# Reading a minibinder's interface with ThiS

A tyrosine stands out from a strand of ThiS, the thiamine biosynthesis protein of Thermofilum sp., beside a patch of valines edged by acidic loops. This surface was the site for a helical minibinder of 76 residues. All structures and effects on binding described here were computed, and none was measured.

Target sequence: MTLIKVHVNVFGRERRTVEVKKGSRIIDVLEKLSLNPVEIVVAKNGEVVPEDDFVSDGDRLDLYSVVSGG

Starting binder: MSPEDRRLYREFARIAGNNLFAFRGNMRMARSPRARRRVRELYHRALLELGAQFGDELPPAARRLLPKILAIIANA

Computed backbone of the complex, before any changes:
């Protein structure tokens, strides 16, 4: 089993490194963070991508919340 | 997603994403509630116009993306 590391900037507030199996998708990374893809826009390495896109080792995800913060 | 739909999504998402990033930058520069409202209105309209330009050609993924970006703009 090959694990890859994905670097996630969670709504500009927290940087996390998430380990997932090679061949995983963005939705798998979000699940590990207990985040709902319906409420999020994801940029992978600066490019807005759909949540079913694949991730690779070292990818950087920036997450943008649909839900307003208080 | 078909190859054609993926190409259309990439085109739409690139433009929509650039608008989102510009919106966020302009919101950081807005110094009053009135200025912030005008930035929201400008980019909300721009995104609606973008969606209209693609019309019926919007693939399902783009149809899901557009409302998300509009909501980010409206709720900022």
């Amino acid at each position: 089993m090959t694990l890859i590391k994905v670097h996630v900037n969670v709504f500009g507030r927290e940087r996390r490194t998430v380990e997932v199996k090679k061949g995983s998708r963005i939705i798998d990374v979000l699940e590990k963070l207990s985040l709902n893809p319906v409420e999020i826009v994801v940029a992978k390495n600066g490019e807005v991508v759909p949540e079913d896109d694949f991730v690779s080792d070292g990818d950087r995800l920036d997450l943008y919340s649909v839900v307003s913060g208080g | 997603m078909s190859p054609e739909d993926r190409r259309l999504y990439r085109e739409f998402a690139r433009i929509a994403g650039n608008n989102l990033f510009a919106f966020r930058g302009n919101m950081r520069m807005a110094r009053s509630p009135r200025a912030r409202r005008r930035v929201r209105e400008l980019y909300h309209r721009a995104l609606l116009e973008l969606g209209a330009q693609f019309g019926d050609e919007l693939p399902p993924a783009a149809r899901r993306l557009l409302p998300k970006i509009l909501a980010i703009i409206a709720n900022a």

The binder's first helix lay against the target's Val48, Val49, Pro50 and Tyr64, while its third helix covered Val41 and Val66. Each candidate was made from the working design, the best so far, and compared with it.

## The contact helices and their margins

The first candidate put phenylalanine in place of the binder's Ala13, leucine in place of Gly17 and serine in place of Asn75. Ala13 had rested on the target's Val48, which Gly17 only grazed; Asn75 had hydrogen-bonded to the backbone of Val66 and touched Ser68. Together the changes were predicted to be very harmful, and no reliable binding arrangement emerged. Crowding at Val48 or loss of the hydrogen bond could be responsible, but the changes were not separated.

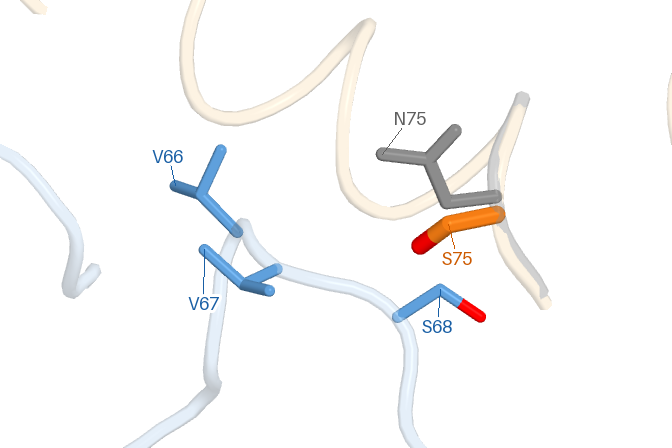
Serine (orange) in place of Asn75 (gray), overlaid on the earlier pose, with target Val66, Val67 and Ser68 (blue). Dashes in these pictures mark polar contacts in a single prediction; only those that persist from model to model count as bonds in the text.

Arginine was next tried in place of Met29, a first-helix residue with no lasting hold on the target. This was predicted to be harmful. The arginine formed no stable contact either, so the interface offered no explanation.

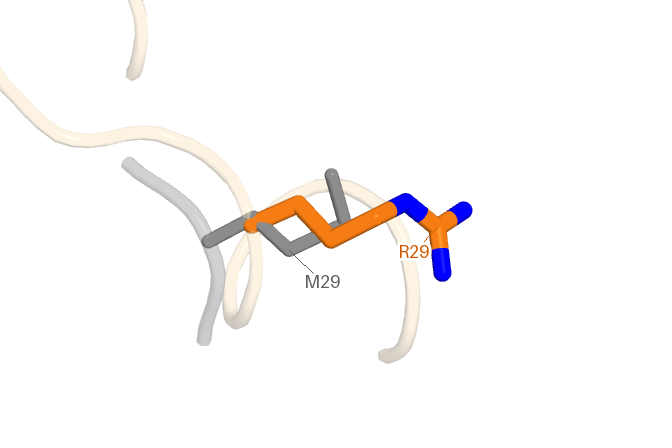
Arginine in place of Met29, with no target residue close enough to draw.

In the third helix, asparagine went in place of Ala71, which had brushed the target's Val66. The predicted effect was harmful, even though asparagine packed against that valine. A polar amide is a poor partner for a hydrocarbon side chain, and asparagine also favors helices less than alanine does.

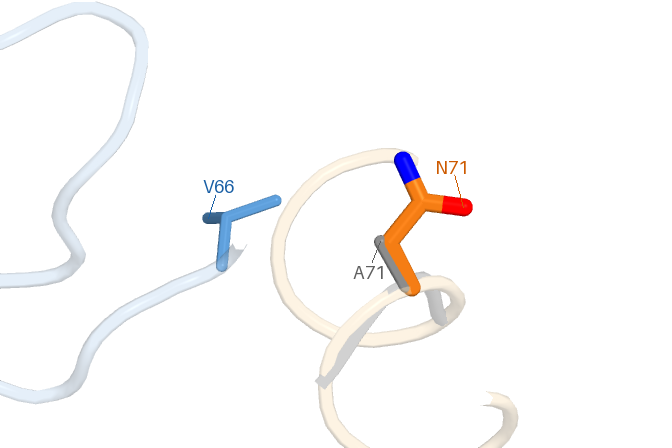
Asparagine in place of Ala71, beside target Val66.

Glycine in place of the same Ala71 removed the methyl group near Val66. It too was predicted to be harmful, with the contact remaining marginal. Since both a larger and a smaller residue lost ground, alanine's support for the helix was a plausible common explanation.

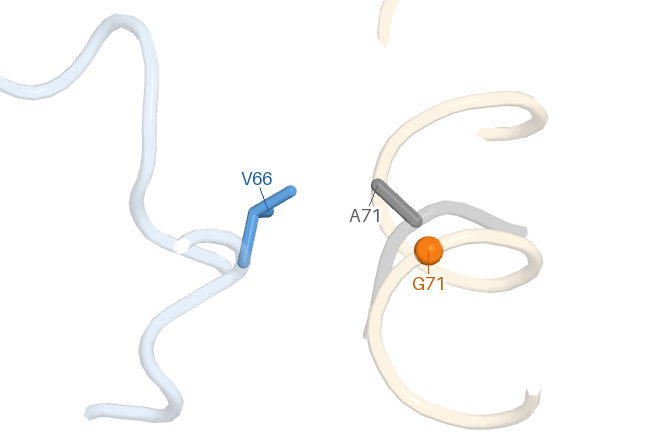
Glycine in place of Ala71, beside target Val66.

Another candidate had leucine in place of Arg24, a first-helix residue lying against the target's Tyr64. The change was predicted to be helpful and entered the working design. Leucine kept the contact, probably offering the ring a nonpolar surface without arginine's charge and flexibility.

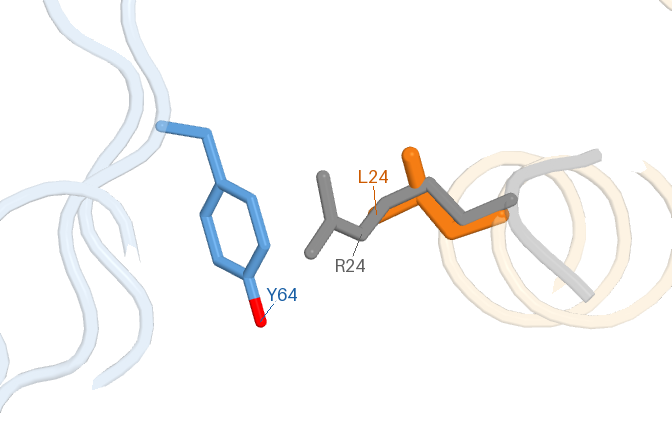
Leucine in place of Arg24, beside target Tyr64.

At the binder's tail, isoleucine was put in place of Ala76, which had no steady partner on the target. The prediction was that this would be harmful. Isoleucine found no partner either, and the contacts left the result unexplained.

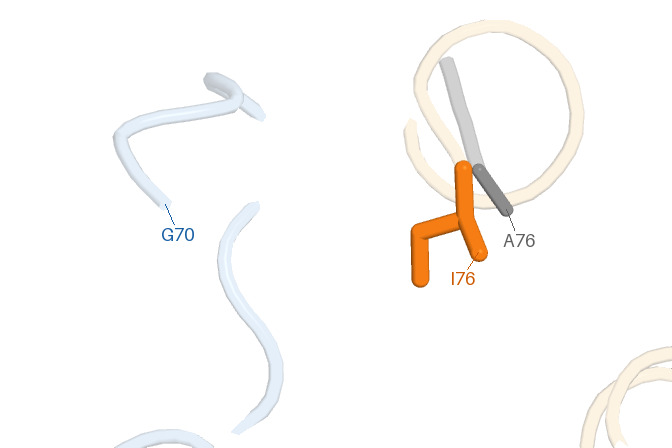
Isoleucine in place of Ala76, near target Gly70.

## The first helix along Pro50 and Tyr64

One candidate combined phenylalanine in place of Tyr9, lysine in place of Leu42 and glutamate in place of Gln53. Tyr9 had packed against the target's Val49 and Pro50, while the other two sat in the second helix without engaging the target. The set was predicted to be helpful, and all three were carried forward. Phenylalanine retained the packing, and the new charged residues stayed off the interface. A less polar ring may have suited Val49 and Pro50, or surface charges may have suited the binder's fold; no single change could be credited.

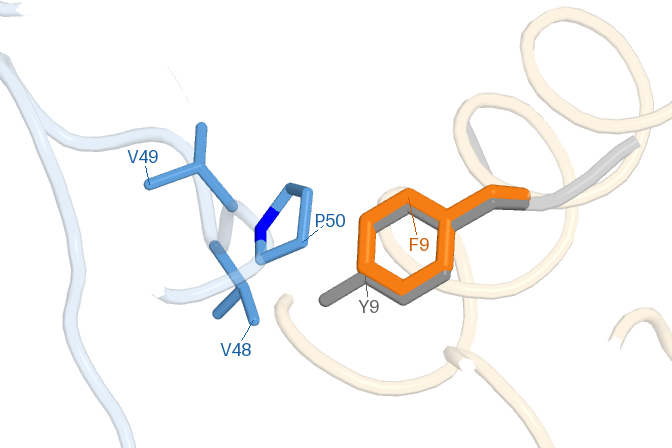
Phenylalanine in place of Tyr9, with target Val48, Val49 and Pro50.

Serine was then tried in place of the binder's Phe21, whose ring leaned on the target's Tyr64. This was predicted to be severely harmful. Serine made no steady contact, presumably being too short and polar to replace the packing between rings.

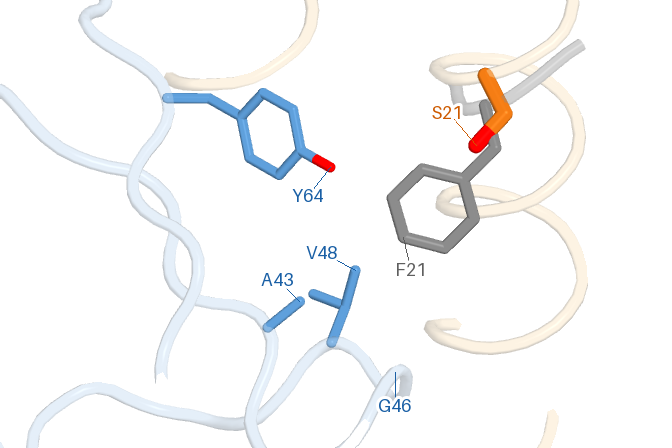
Serine in place of Phe21, with target Ala43, Gly46, Val48 and Tyr64.

Arginine in place of Phe21 set a long, charged side chain at that same Tyr64 contact. The predicted result was again very harmful. Arginine only skimmed the target's Gly46, and although the binder's Leu20 now reached Tyr64, this did not compensate. Length alone apparently could not substitute for a nonpolar ring.

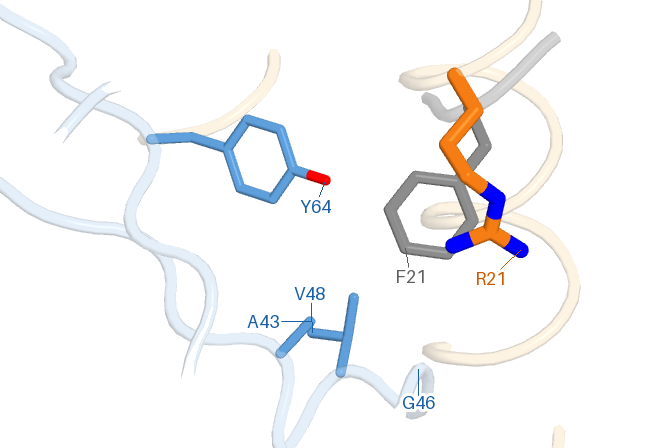
Arginine in place of Phe21, with target Ala43, Gly46, Val48 and Tyr64.

Arginine was also put in place of Phe9, the ring covering the target's Val49 and Pro50. It was predicted to be harmful. The arginine kept Pro50 and formed a salt bridge with Asp52, but let go of Val49. The binder's Ala13 moved from Val48 to Val49 and Pro50, and its Arg10 came near the target's like-charged Lys44. The salt bridge seemingly did not repay the disturbed packing and possible repulsion.

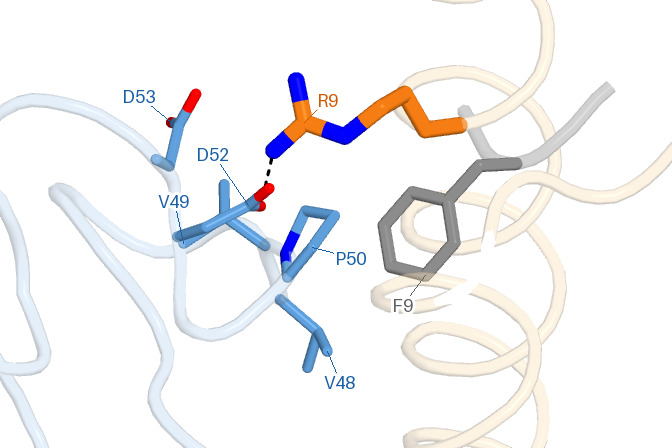
Arginine in place of Phe9, with target Val48, Val49, Pro50, Asp52 and Asp53.

Farther along the helix, alanine went in place of Arg28, which had no consistent target contact. This was predicted to be harmless, though it brought no gain and was not kept. Alanine likewise stayed clear of the target.

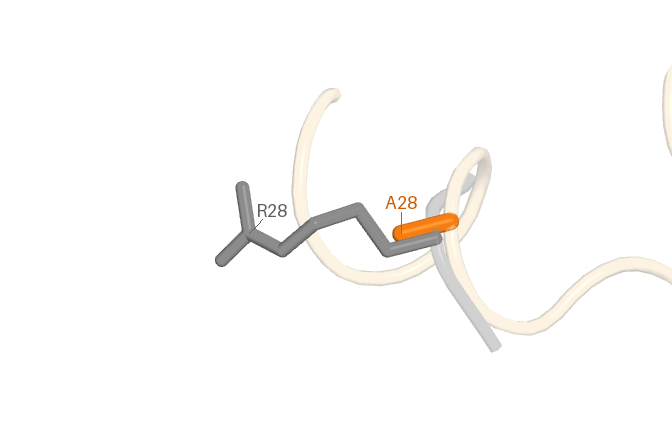
Alanine in place of Arg28, with no target residue close enough to draw.

Tryptophan in place of Phe9 enlarged the ring over Val49 and Pro50. The change was predicted to be harmful. Tryptophan held both contacts and the binder's Phe21 gained one with the target's Val48, but Ala13 lost Val48 and Ile72 lost Ser65. The extra bulk probably nudged the binder out of its close fit.

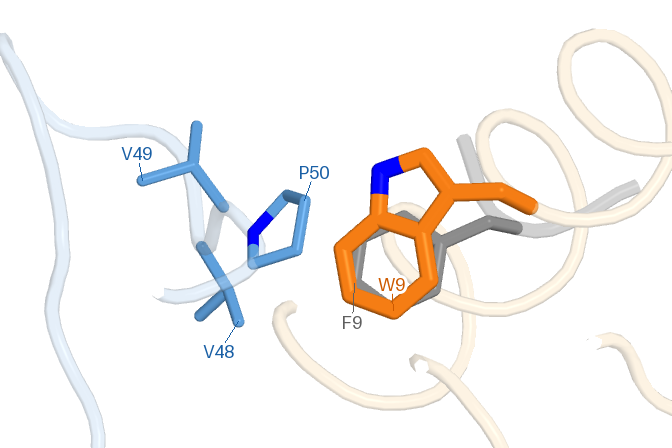
Tryptophan in place of Phe9, with target Val48, Val49 and Pro50.

The next candidate had asparagine in place of Leu20, which only lightly touched the target's Val41. Its predicted effect was strongly harmful. Asparagine made no stable contact, the binder's Phe21 and Leu24 both came off Tyr64, and Ile72 came off Val41; a new contact between Ala61 and the target's Pro50 did not make up for this. Leu20 probably helped position its neighbors, so its light contact understated its role.

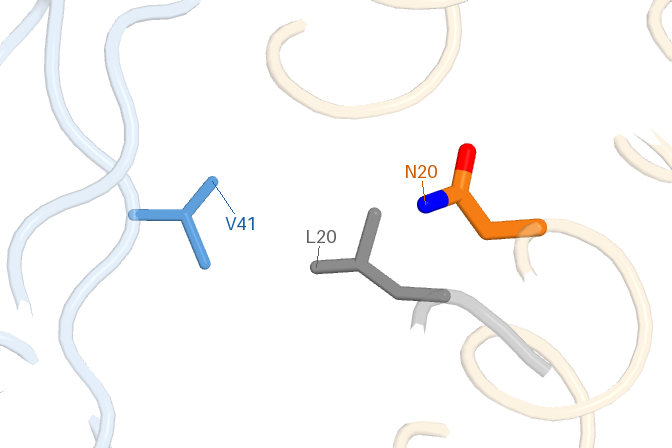
Asparagine in place of Leu20, near target Val41.

## The third helix and the Val41 patch

Glutamate was put in place of Pro67, a third-helix residue without a steady target contact. This was predicted to be helpful and joined the working design. Glutamate did not engage the target either, but the binder's distant Arg6 gained a salt bridge with Asp52 while nearing the target's positive Arg25. Removing proline, which lacks a backbone hydrogen-bond donor, may have steadied the helix, though the contacts did not establish this.

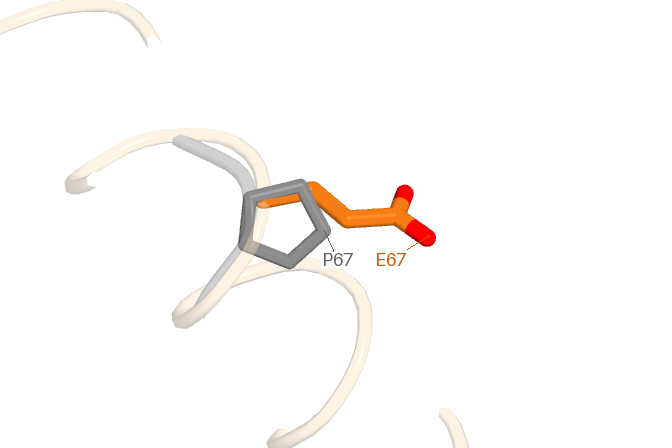
Glutamate in place of Pro67, with no target residue close enough to draw.

Tyrosine was tried in place of the neighboring Lys68. That lysine had hydrogen-bonded to the backbone of the target's Pro37 and Ile40, packed against Val38, Val41 and Val66, and formed a salt bridge with Glu51. The change was predicted to be highly harmful. Tyrosine held none of these contacts, the binder shifted, and its Asn75 lost the packing against the target's Ser68. A rigid, neutral ring presumably could not mimic a flexible chain with a charged tip.

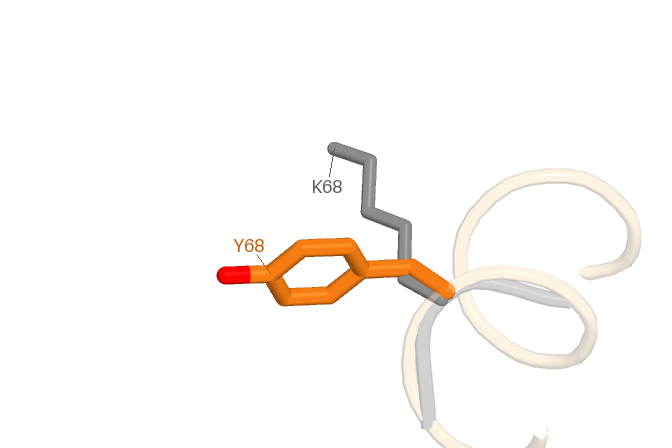
Tyrosine in place of Lys68, with the old binder overlaid on the new pose and no target residue close enough to draw.

A further candidate put tyrosine in place of Phe21, isoleucine in place of Lys68 and histidine in place of Asn75. These residues had respectively met the target's Tyr64, the pocket around Val41 and Glu51, and the backbone of Val66. The combination was predicted to be very harmful. The binder adopted a different pose, in which none of the new residues made steady contact. Losing the lysine would fit the previous result, but blame could not be assigned to one change.

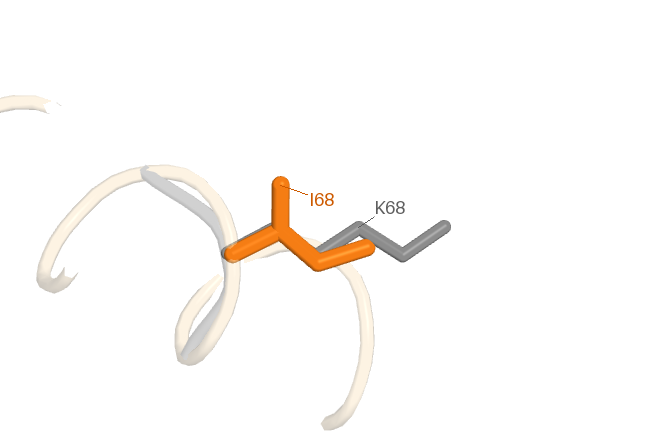
Isoleucine in place of Lys68, with the old binder overlaid on the new pose and no target residue close enough to draw.

## The interface as a whole

The best design carried Phe9, Leu24, Lys42, Glu53 and Glu67. It was predicted to be a large improvement on the start, with a confidently modelled interface.

Final binder: MSPEDRRLFREFARIAGNNLFAFLGNMRMARSPRARRRVREKYHRALLELGAEFGDELPPAARRLLEKILAIIANA

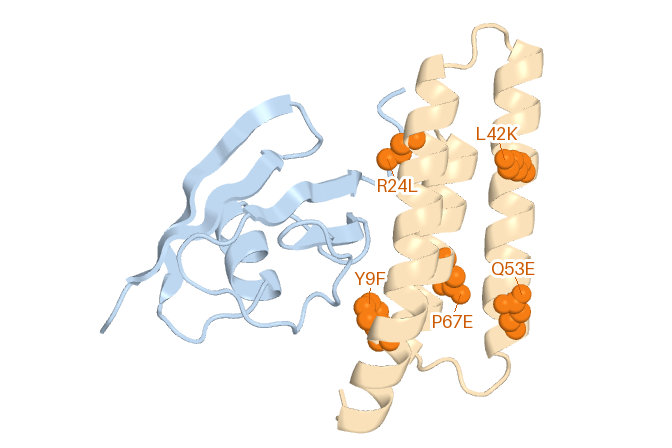
The final complex, with the target pale blue, the binder pale orange and side chains differing from the start as orange spheres.

For this target, the predictions favored nonpolar packing along the binder's first helix: phenylalanine at 9 over Val49 and Pro50, phenylalanine at 21 and leucine at 24 against Tyr64, and leucine at 20 in support. On the third helix they favored lysine at 68, passing the valines to reach backbone oxygens and Glu51, with alanine at 71 and glutamate over proline at 67.

The binder's Leu65 and Ile72 also covered the valine patch, and Arg6 paired with the target's Asp52 and Asp53, though none was varied. Ala13 and Asn75 held their contacts in the best design but were changed only in combinations. The predictions argued against serine or arginine at 21, a polar residue at 20, extra bulk or positive charge at 9, and giving up the lysine at 68.